# Side-chain changes in a minibinder against prefoldin subunit 4

Target, prefoldin subunit 4: MASLVQRRMLSKADEEAADEVEVRREDQDKINRFSRLHQRELVLGDELSAKNKEKEELDDLSTELELADEDEKIQYKIGDAFFHVSVEQAQEMLEKATETLEEESTSLEDKLSSIREEMTKLKVDLYARFGKQINLET

Starting minibinder, 76 residues: SEAERLMREALSLIAEALQEAEELGAEELENRLSIIQFMVLVASEDADEEEQERVYREKMESVEEIRRELEEIESQ

Folding the sequences together gives this model.
């Protein structure tokens, strides 16, 4: 009975080549989705690292401004141009920049968390279907 | 650890090769690389160091073969 059922399913699978292709295609689609998510995770991770480094730089500048004489003008470079601003103006600019960086970092972290969650779900699905075929234990 | 370094190196190289395959429209090679990427990623998370080093050696040989095929495609 089991052998006959297996042969009939194979014969039916031949008639339904689209079904067998869909099953293999679905698995490859999940692997491709996993790959794309991993690539995006790498990109966003690099972006987050750069934002964290920039935050450290702004924190250092904020500390330096707290020590500056209130009468000093701070030289500020935008592209090739130099601007002179008061300590108060520089502090306000740093506060706004810091707030923007915090918002951007939080957005990146949320995206990374969502990506990692989806990758974990795909990993479970793919490992259950391909674990032995992928031969991770040889 | 050395095994962790090897896993990170492998994933970086595979990502580079995937980008090359995508740029060249080499869909079959891209599919093969995506499977290798999955295997290495799971090994990096779930395998012990000895298995990670074995996976590195075996899969990176496959990646190098695929990169040679990509170079041949690009030269045409």
């Amino acid at each position: 009975m089991a052998s006959l059922v297996q042969r009939r399913m194979l014969s039916k699978a031949d008639e339904e080549a689209a079904d067998e292709v869909e099953v293999r295609r679905e698995d490859q689609d999940k692997i491709n989705r996993f790959s794309r998510l991993h690539q995006r995770e790498l990109v966003l991770g690099d972006e987050l690292s750069a934002k964290n480094k920039e935050k450290e730089e702004l924190d250092d500048l904020s500390t330096e401004l707290e020590l500056a004489d209130e009468d000093e003008k701070i030289q500020y470079k935008i592209g090739d141009a130099f601007f002179h601003v008061s300590v108060e103006q520089a502090q306000e600019m740093l506060e706004k920049a810091t707030e923007t960086l915090e918002e951007e970092s939080t957005s990146l972290e949320d995206k990374l968390s969502s990506i990692r969650e989806e990758m974990t779900k795909l990993k479970v699905d793919l490992y259950a279907r391909f674990g032995k075929q992928i031969n991770l234990e040889t | 650890s050395e095994a962790e370094r090897l896993m990170r190196e492998a994933l970086s190289l595979i990502a580079e090769a995937l980008q090359e395959a995508e740029e060249l429209g080499a869909e079959e090679l891209e599919n093969r690389l995506s499977i290798i990427q999955f295997m290495v990623l799971v090994a990096s998370e779930d395998a012990d160091e000895e298995e990670q080093e074995r996976v590195y050696r075996e899969k990176m040989e496959s990646v190098e073969e695929i990169r040679r095929e990509l170079e041949e495609i690009e030269s045409q």

The site brings together two helical stretches of the target and a neighbouring loop. Target I31, F34, L126, Y127, I134 and L136 supply a largely nonpolar surface, bordered by polar Q28, N32, S35 and H38 and by positively charged K123. The binder meets it with helix 2, placing polar N31, S34 and Q37 toward one end, hydrophobic I35, F38, M39, L41 and V42 in the middle, and acidic E45 and D46 at the other end.

All structures and outcomes here are predictions from a model, untested by experiment. Each trial modifies the running best, initially the starting binder.

## The hydrophobic centre and acidic end

Trial 1 changes F to H at position 38, and computed binding goes down sharply. The phenylalanine lies against target F34, K123, L126 and I134, whereas the variant cannot be placed reliably. Histidine is smaller and more polar, so it probably suits this greasy patch poorly.

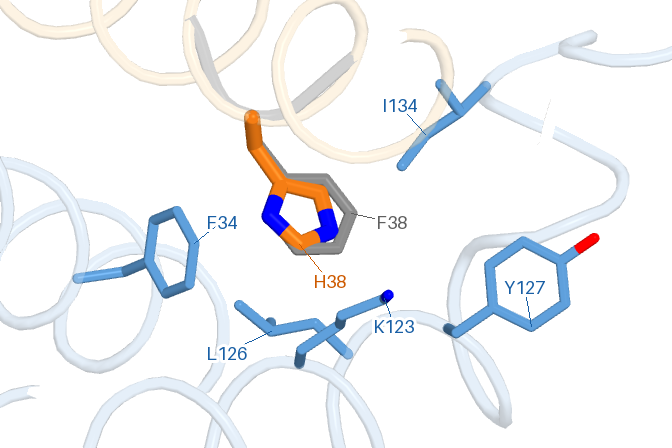
F to H at position 38 is overlaid on the earlier pose, with the old side chain gray, the new one orange, and target F34, K123, L126, Y127 and I134 blue. In every panel, a dashed line is a polar contact in that particular model; the description keeps to bonds found in a majority of the models.

In trial 2, D to L at position 46 is predicted to be harmful. The aspartate forms a salt bridge with target K123, which leucine cannot do. Losing that charge pair is a plausible cause, although the variant's pose is too uncertain to confirm it.

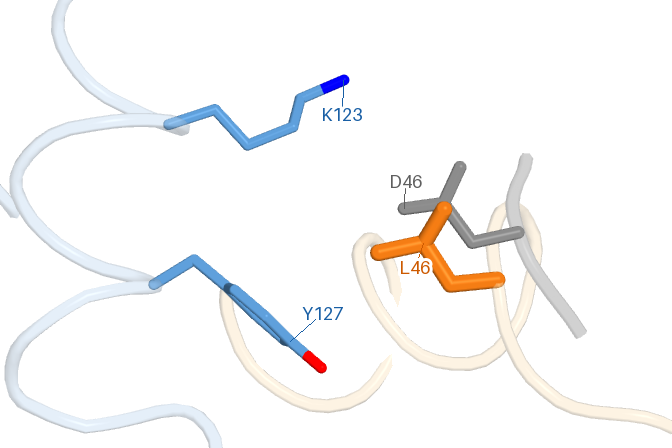
D to L at position 46 is shown beside target K123 and Y127.

## Along helix 2 and its flanking helices

Trial 3 combines L to R at position 11, N to R at position 31 and I to V at position 35. Computed binding is about level, and the substitutions are not kept. Position 11, in helix 1, has no lasting target contact with either residue. As the pose shifts, position 31 moves from target Q28 to V23, and position 35 from target I31 to V23 and F130. Binder E45 gains a hydrogen bond to target H38 while binder S34 loses its bond to target N32, so gains and losses may cancel.

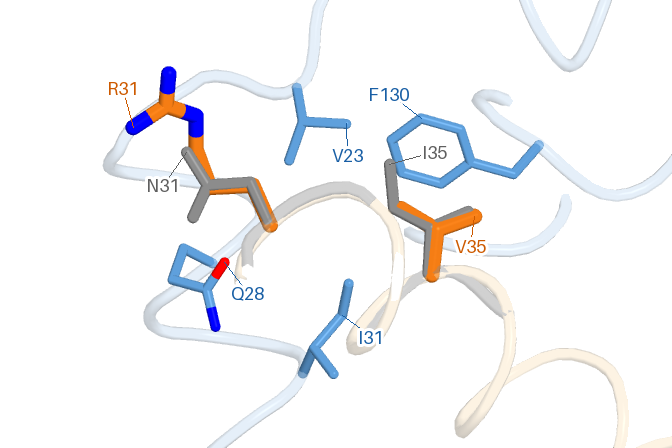
I to V at position 35 and N to R at position 31 appear with target V23, Q28, I31 and F130, the old binder overlaid on the new pose.

S to L at position 34, in trial 4, is predicted to be harmless but brings no gain, so serine stays. Its hydrogen bonds to target Q28 and N32 give way to leucine packing against target N32 and S35, apparently an even trade.

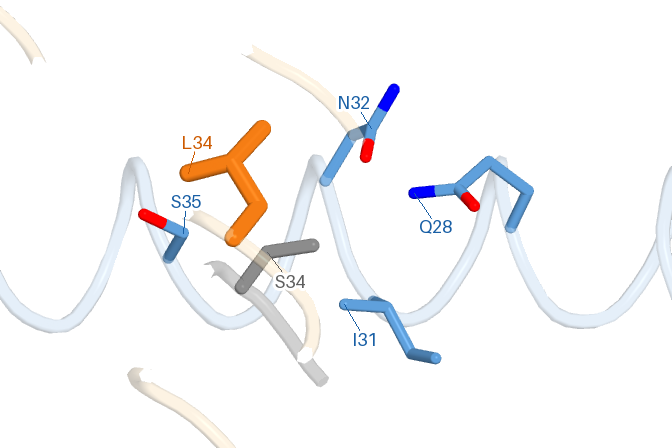
S to L at position 34 is shown with target Q28, I31, N32 and S35.

Trial 5 makes L to F at position 18, F to H at position 38 and E to R at position 45. The set is predicted to be very harmful, and no dependable pose emerges. Beforehand, binder L18 only grazes target S35 and Q39, while binder E45 pairs with target K123, which arginine might repel. The histidine is already damaging alone, so the cost of the other substitutions is unknown.

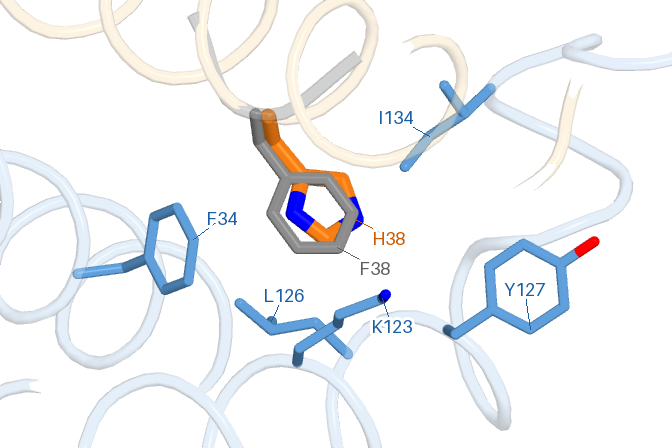
F to H at position 38 is overlaid on the earlier pose among target F34, K123, L126, Y127 and I134.

Trial 6, R to F at position 54, leaves computed binding about where it was and is not carried forward. This helix 3 arginine brushes target N135, and the phenylalanine has no steady partner. The binder adopts a different pose, which these contacts do not explain.

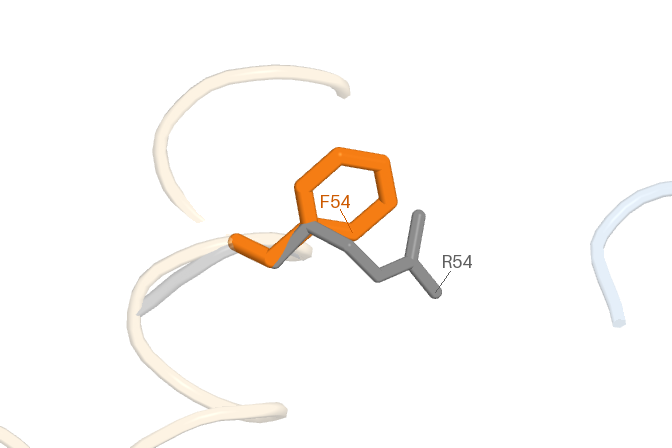
R to F at position 54 is shown with the old binder overlaid on the new pose.

## The hydrophobic face around positions 41 and 42

Trial 7 changes V to F at position 42. Computed binding goes up, and this becomes the running best. Valine touches target K123, Y127 and L136; phenylalanine keeps K123 and Y127 in a shifted pose, while binder S34 loses its hydrogen bond to target Q28. The ring gains no new partner, but it may cover the tyrosine and the lysine's hydrocarbon stem more fully.

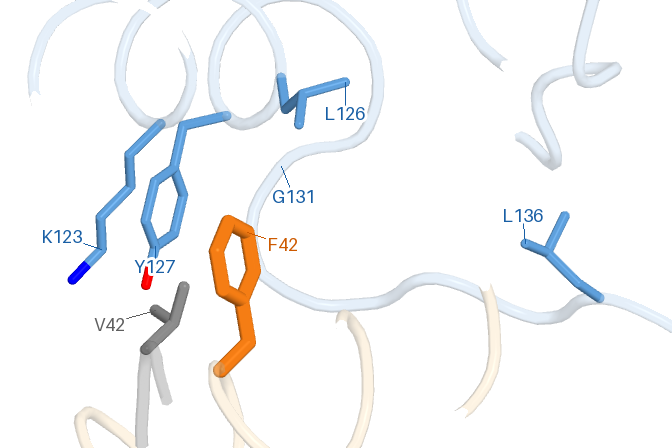
V to F at position 42 is shown with target K123, L126, Y127 and L136.

In trial 8, I to E at position 35, Q to T at position 37 and F to D at position 42 send computed binding far down. In the running best, binder I35 rests on target Q28 and I31, binder Q37 hydrogen-bonds to target S35, and binder F42 meets target K123 and Y127. The variant has no trustworthy pose. Burying carboxylates in a hydrophobic face is probably costly, though no single substitution can be blamed.

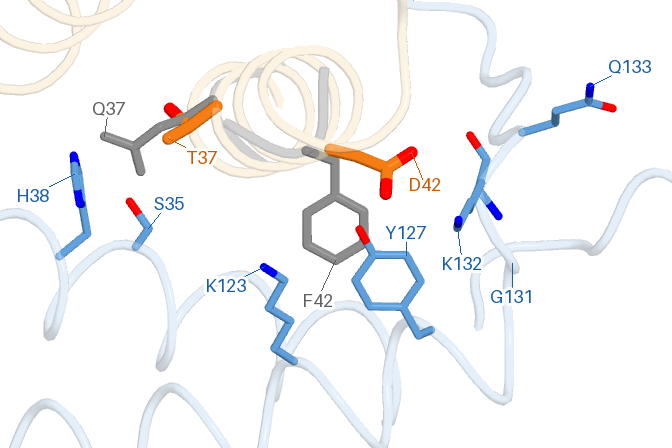
F to D at position 42 and Q to T at position 37 are overlaid on the earlier pose near target S35, H38, K123 and Y127.

Trial 9, L to M at position 41, is predicted to be harmful. Both side chains contact target F34 and H38, but the pose shifts and binder F42 loses target K123. A branched side chain may seat the helix better than long, flexible methionine.

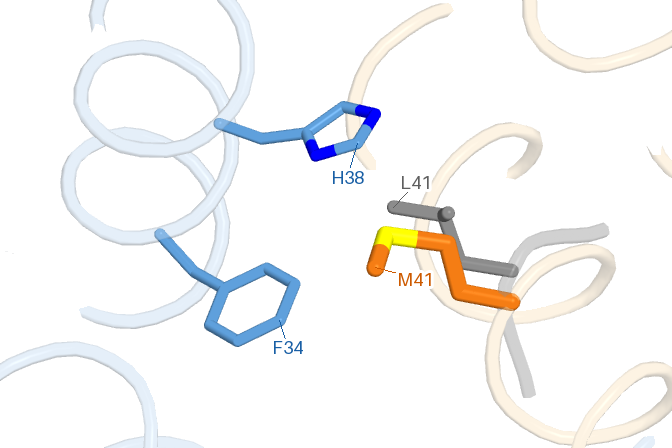
L to M at position 41 is shown against target F34 and H38.

## The polar edge

With S to N at position 34 in trial 10, computed binding goes up, and N34 joins F42 in the running best. By this stage the serine only skims the target. Asparagine packs against and hydrogen-bonds to target N32 and S35, suggesting that its longer reach and amide group suit this polar edge. The gain comes despite a shift that separates binder F42 from target K123.

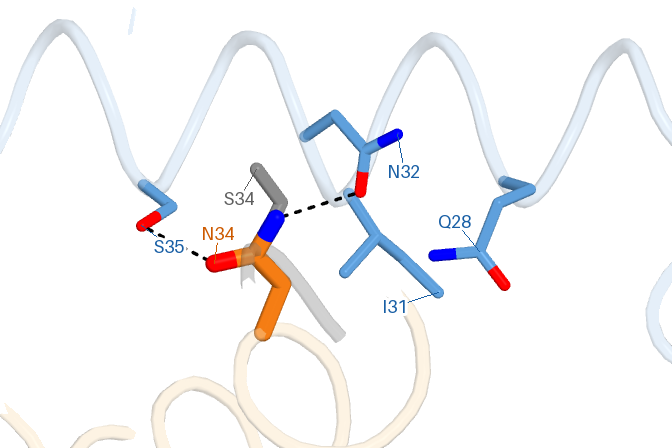
S to N at position 34 is shown with target Q28, I31, N32 and S35.

Trial 11 combines N to Y at position 31, N to D at position 34 and I to T at position 35, and is predicted to be strongly harmful. Binder N31 and N34 hydrogen-bond along target Q28, N32 and S35, while binder I35 lies against target V23, Q28 and I31. The variant's placement is unresolved. Added bulk, a new charge and lost nonpolar surface could each contribute.

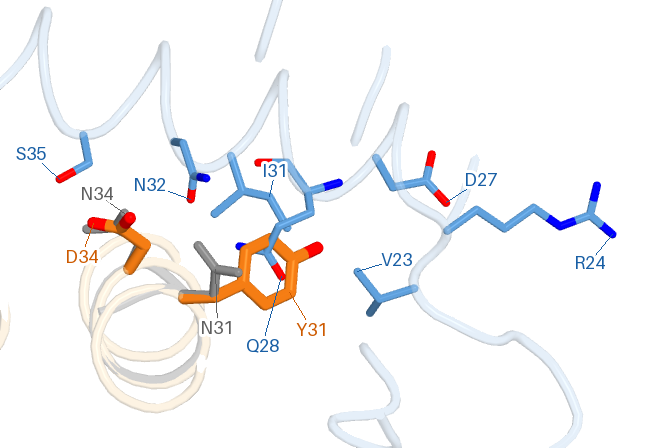
N to D at position 34 and N to Y at position 31 are overlaid on the earlier pose near target V23, Q28, I31, N32 and S35.

## The centre and its borders

Trial 12 changes F to M at position 38, and computed binding goes down steeply. The ring contacts target F34, L126 and I134; methionine meets target I31, L126 and F130 in a different pose. With these neighbours, hydrophobic character alone seems insufficient to hold the earlier arrangement.

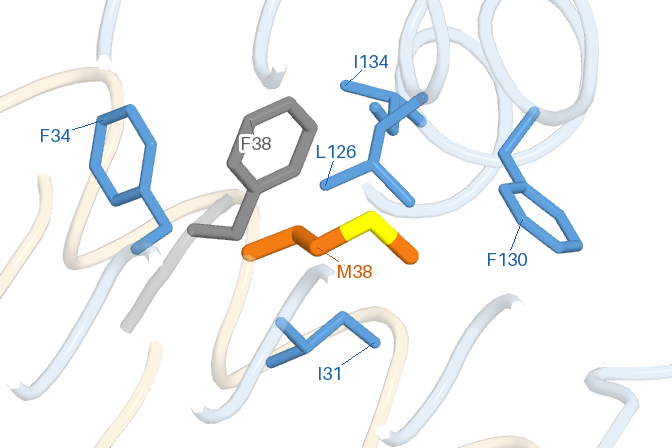
F to M at position 38 is shown among target I31, F34, L126, F130 and I134.

E to D at position 45, in trial 13, is predicted to be harmless, with no advantage, so glutamate stays. Either acid forms a salt bridge with target K123, suggesting that charge matters more here than length.

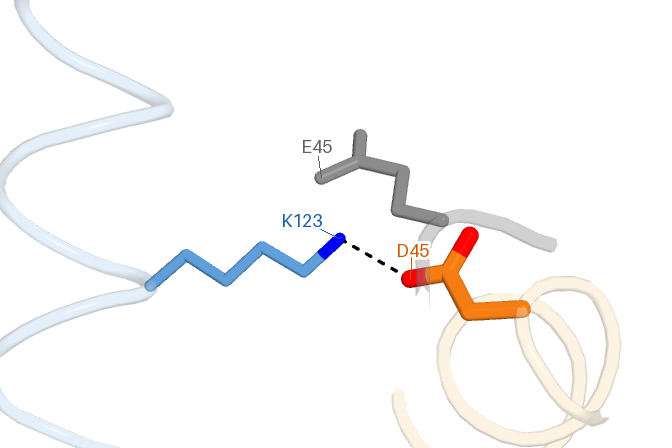
E to D at position 45 is shown beside target K123.

Trial 14 makes N to R at position 31, which is predicted to be severely harmful. The asparagine packs against target Q28, shares a backbone hydrogen bond with it and also hydrogen-bonds to target N32. No reliable pose is found with arginine. Its tolerance in trial 3 may reflect the accompanying substitutions, or the fact that binder N31 had no such hydrogen bonds to lose then.

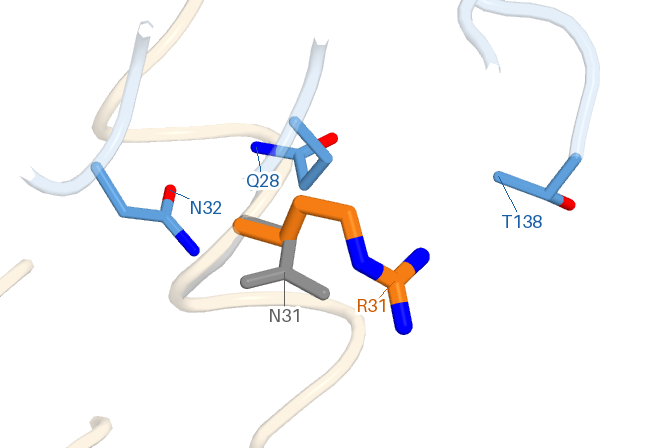
N to R at position 31 is overlaid on the earlier pose near target Q28, N32 and T138.

In trial 15, Q to I at position 37 leaves computed binding essentially unchanged and is not kept. Glutamine's hydrogen bond to target S35 gives way to glancing contact with target S35, H38 and Q39, so that bond appears dispensable.

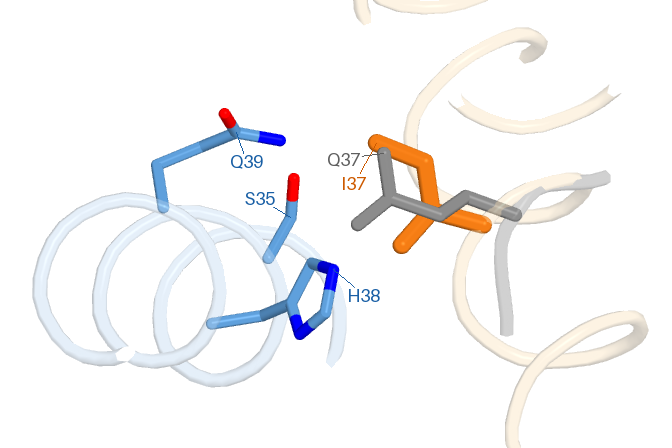
Q to I at position 37 is shown with target S35, H38 and Q39.

Trial 16 combines L to Q at position 11, F to M at position 38 and L to V at position 41. Together they are predicted to be helpful, and all three enter the running best. Where leucine had no steady contact, binder Q11 hydrogen-bonds to target H38 and rests on target L42, bringing helix 1 into the interface. Position 38 exchanges target L126 and I134 for I31 while retaining F34, and position 41 now touches target F34 as well as H38. Binder F42 also reaches target F34.

The methionine was very harmful alone in trial 12, so its effect depends on its company. The smaller valine may let the face repack while glutamine adds an anchor, but their separate contributions are unknown.

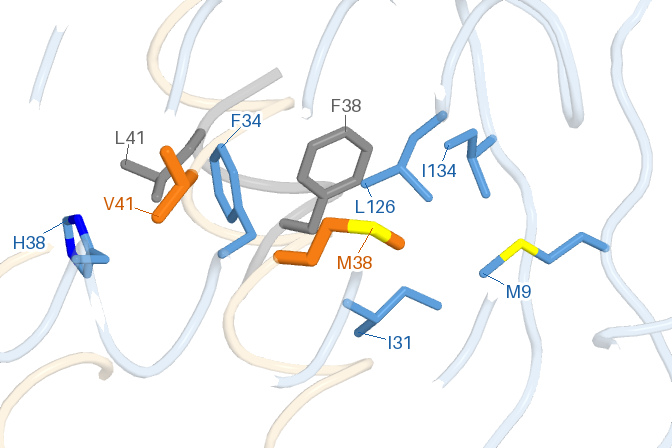
F to M at position 38 and L to V at position 41 are shown with target I31, F34, H38, L126 and I134.

Trial 17 changes N to V at position 31, and computed binding goes down markedly. Valine still touches target Q28, but the hydrogen bonds to target Q28 and N32 disappear. Binder I35 also loses target L136 and T138, and binder I36 loses target T138. The asparagine's bonds may therefore position this whole end of the helix.

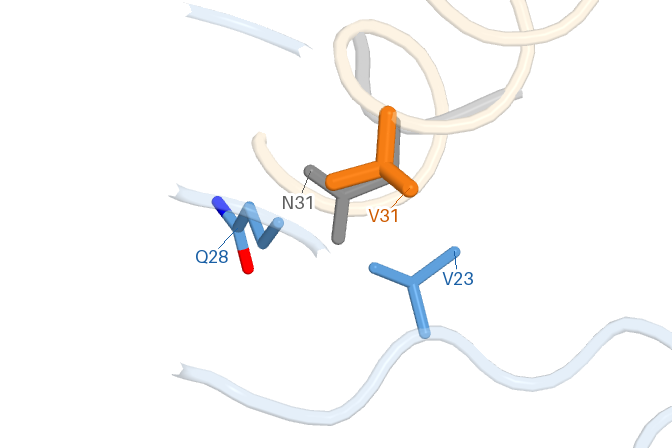
N to V at position 31 appears with target V23 and Q28, the old binder overlaid on the new pose.

Trial 18 makes I to V at position 35, M to K at position 38 and F to L at position 42. The combination is predicted to be highly harmful and yields no credible pose. In the running best, binder I35 contacts target I31, L136 and T138, binder M38 contacts target I31 and F34, and binder F42 spans target F34, K123, L126, Y127 and I134. Shrinking two side chains and placing a charge between them probably disrupts this core, though the effects cannot be separated.

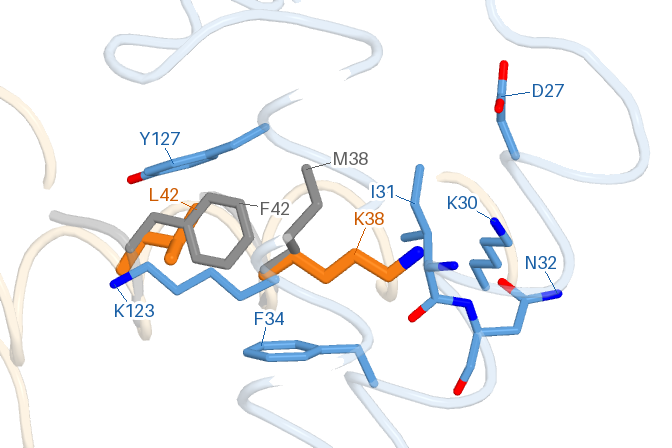
F to L at position 42 and M to K at position 38 are overlaid on the earlier pose near target I31, F34, K123 and Y127.

## The whole interface

The overall best is the design from trial 16: SEAERLMREAQSLIAEALQEAEELGAEELENRLNIIQMMVVFASEDADEEEQERVYREKMESVEEIRRELEEIESQ

It carries Q11, N34, M38, V41 and F42. Its computed binding is far better than that of the starting binder, and its interface is modelled with confidence.

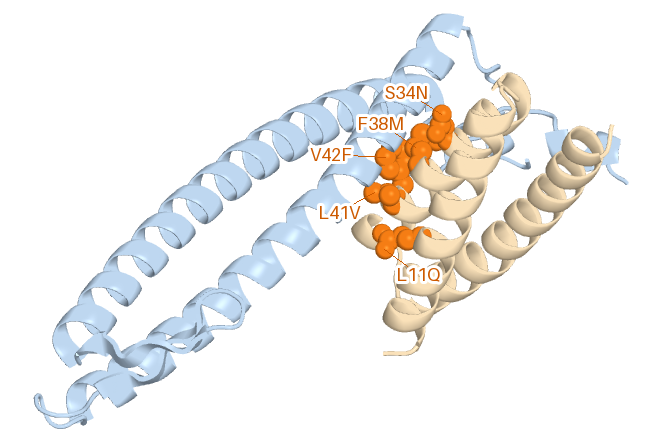
The final complex shows the target in pale blue and the binder in pale orange, with side chains that differ from the start as orange spheres.

The predictions favor a hydrophobic centre at binder positions 35, 38, 41 and 42, with an aromatic ring at 42 against target Y127. Position 38 takes phenylalanine, or methionine when accompanied by Q11 and V41, and position 41 does well with a branched side chain. At the polar edge, they favor asparagines at binder positions 31 and 34, hydrogen-bonding along target Q28, N32 and S35. At the other end, they favor acids facing target K123: either glutamate or aspartate at 45, and aspartate at 46, which also hydrogen-bonds to target Y127 in the final design. Binder Q11 offers an extra link to target H38, while position 37 is more forgiving.

The substitutions to avoid, by these predictions, are histidine at 38, methionine introduced alone at 38 or 41, leucine at 46, and arginine or valine at 31 once its hydrogen bonds are established. Charges in the hydrophobic centre also look unfavorable, although that evidence comes only from combined substitutions.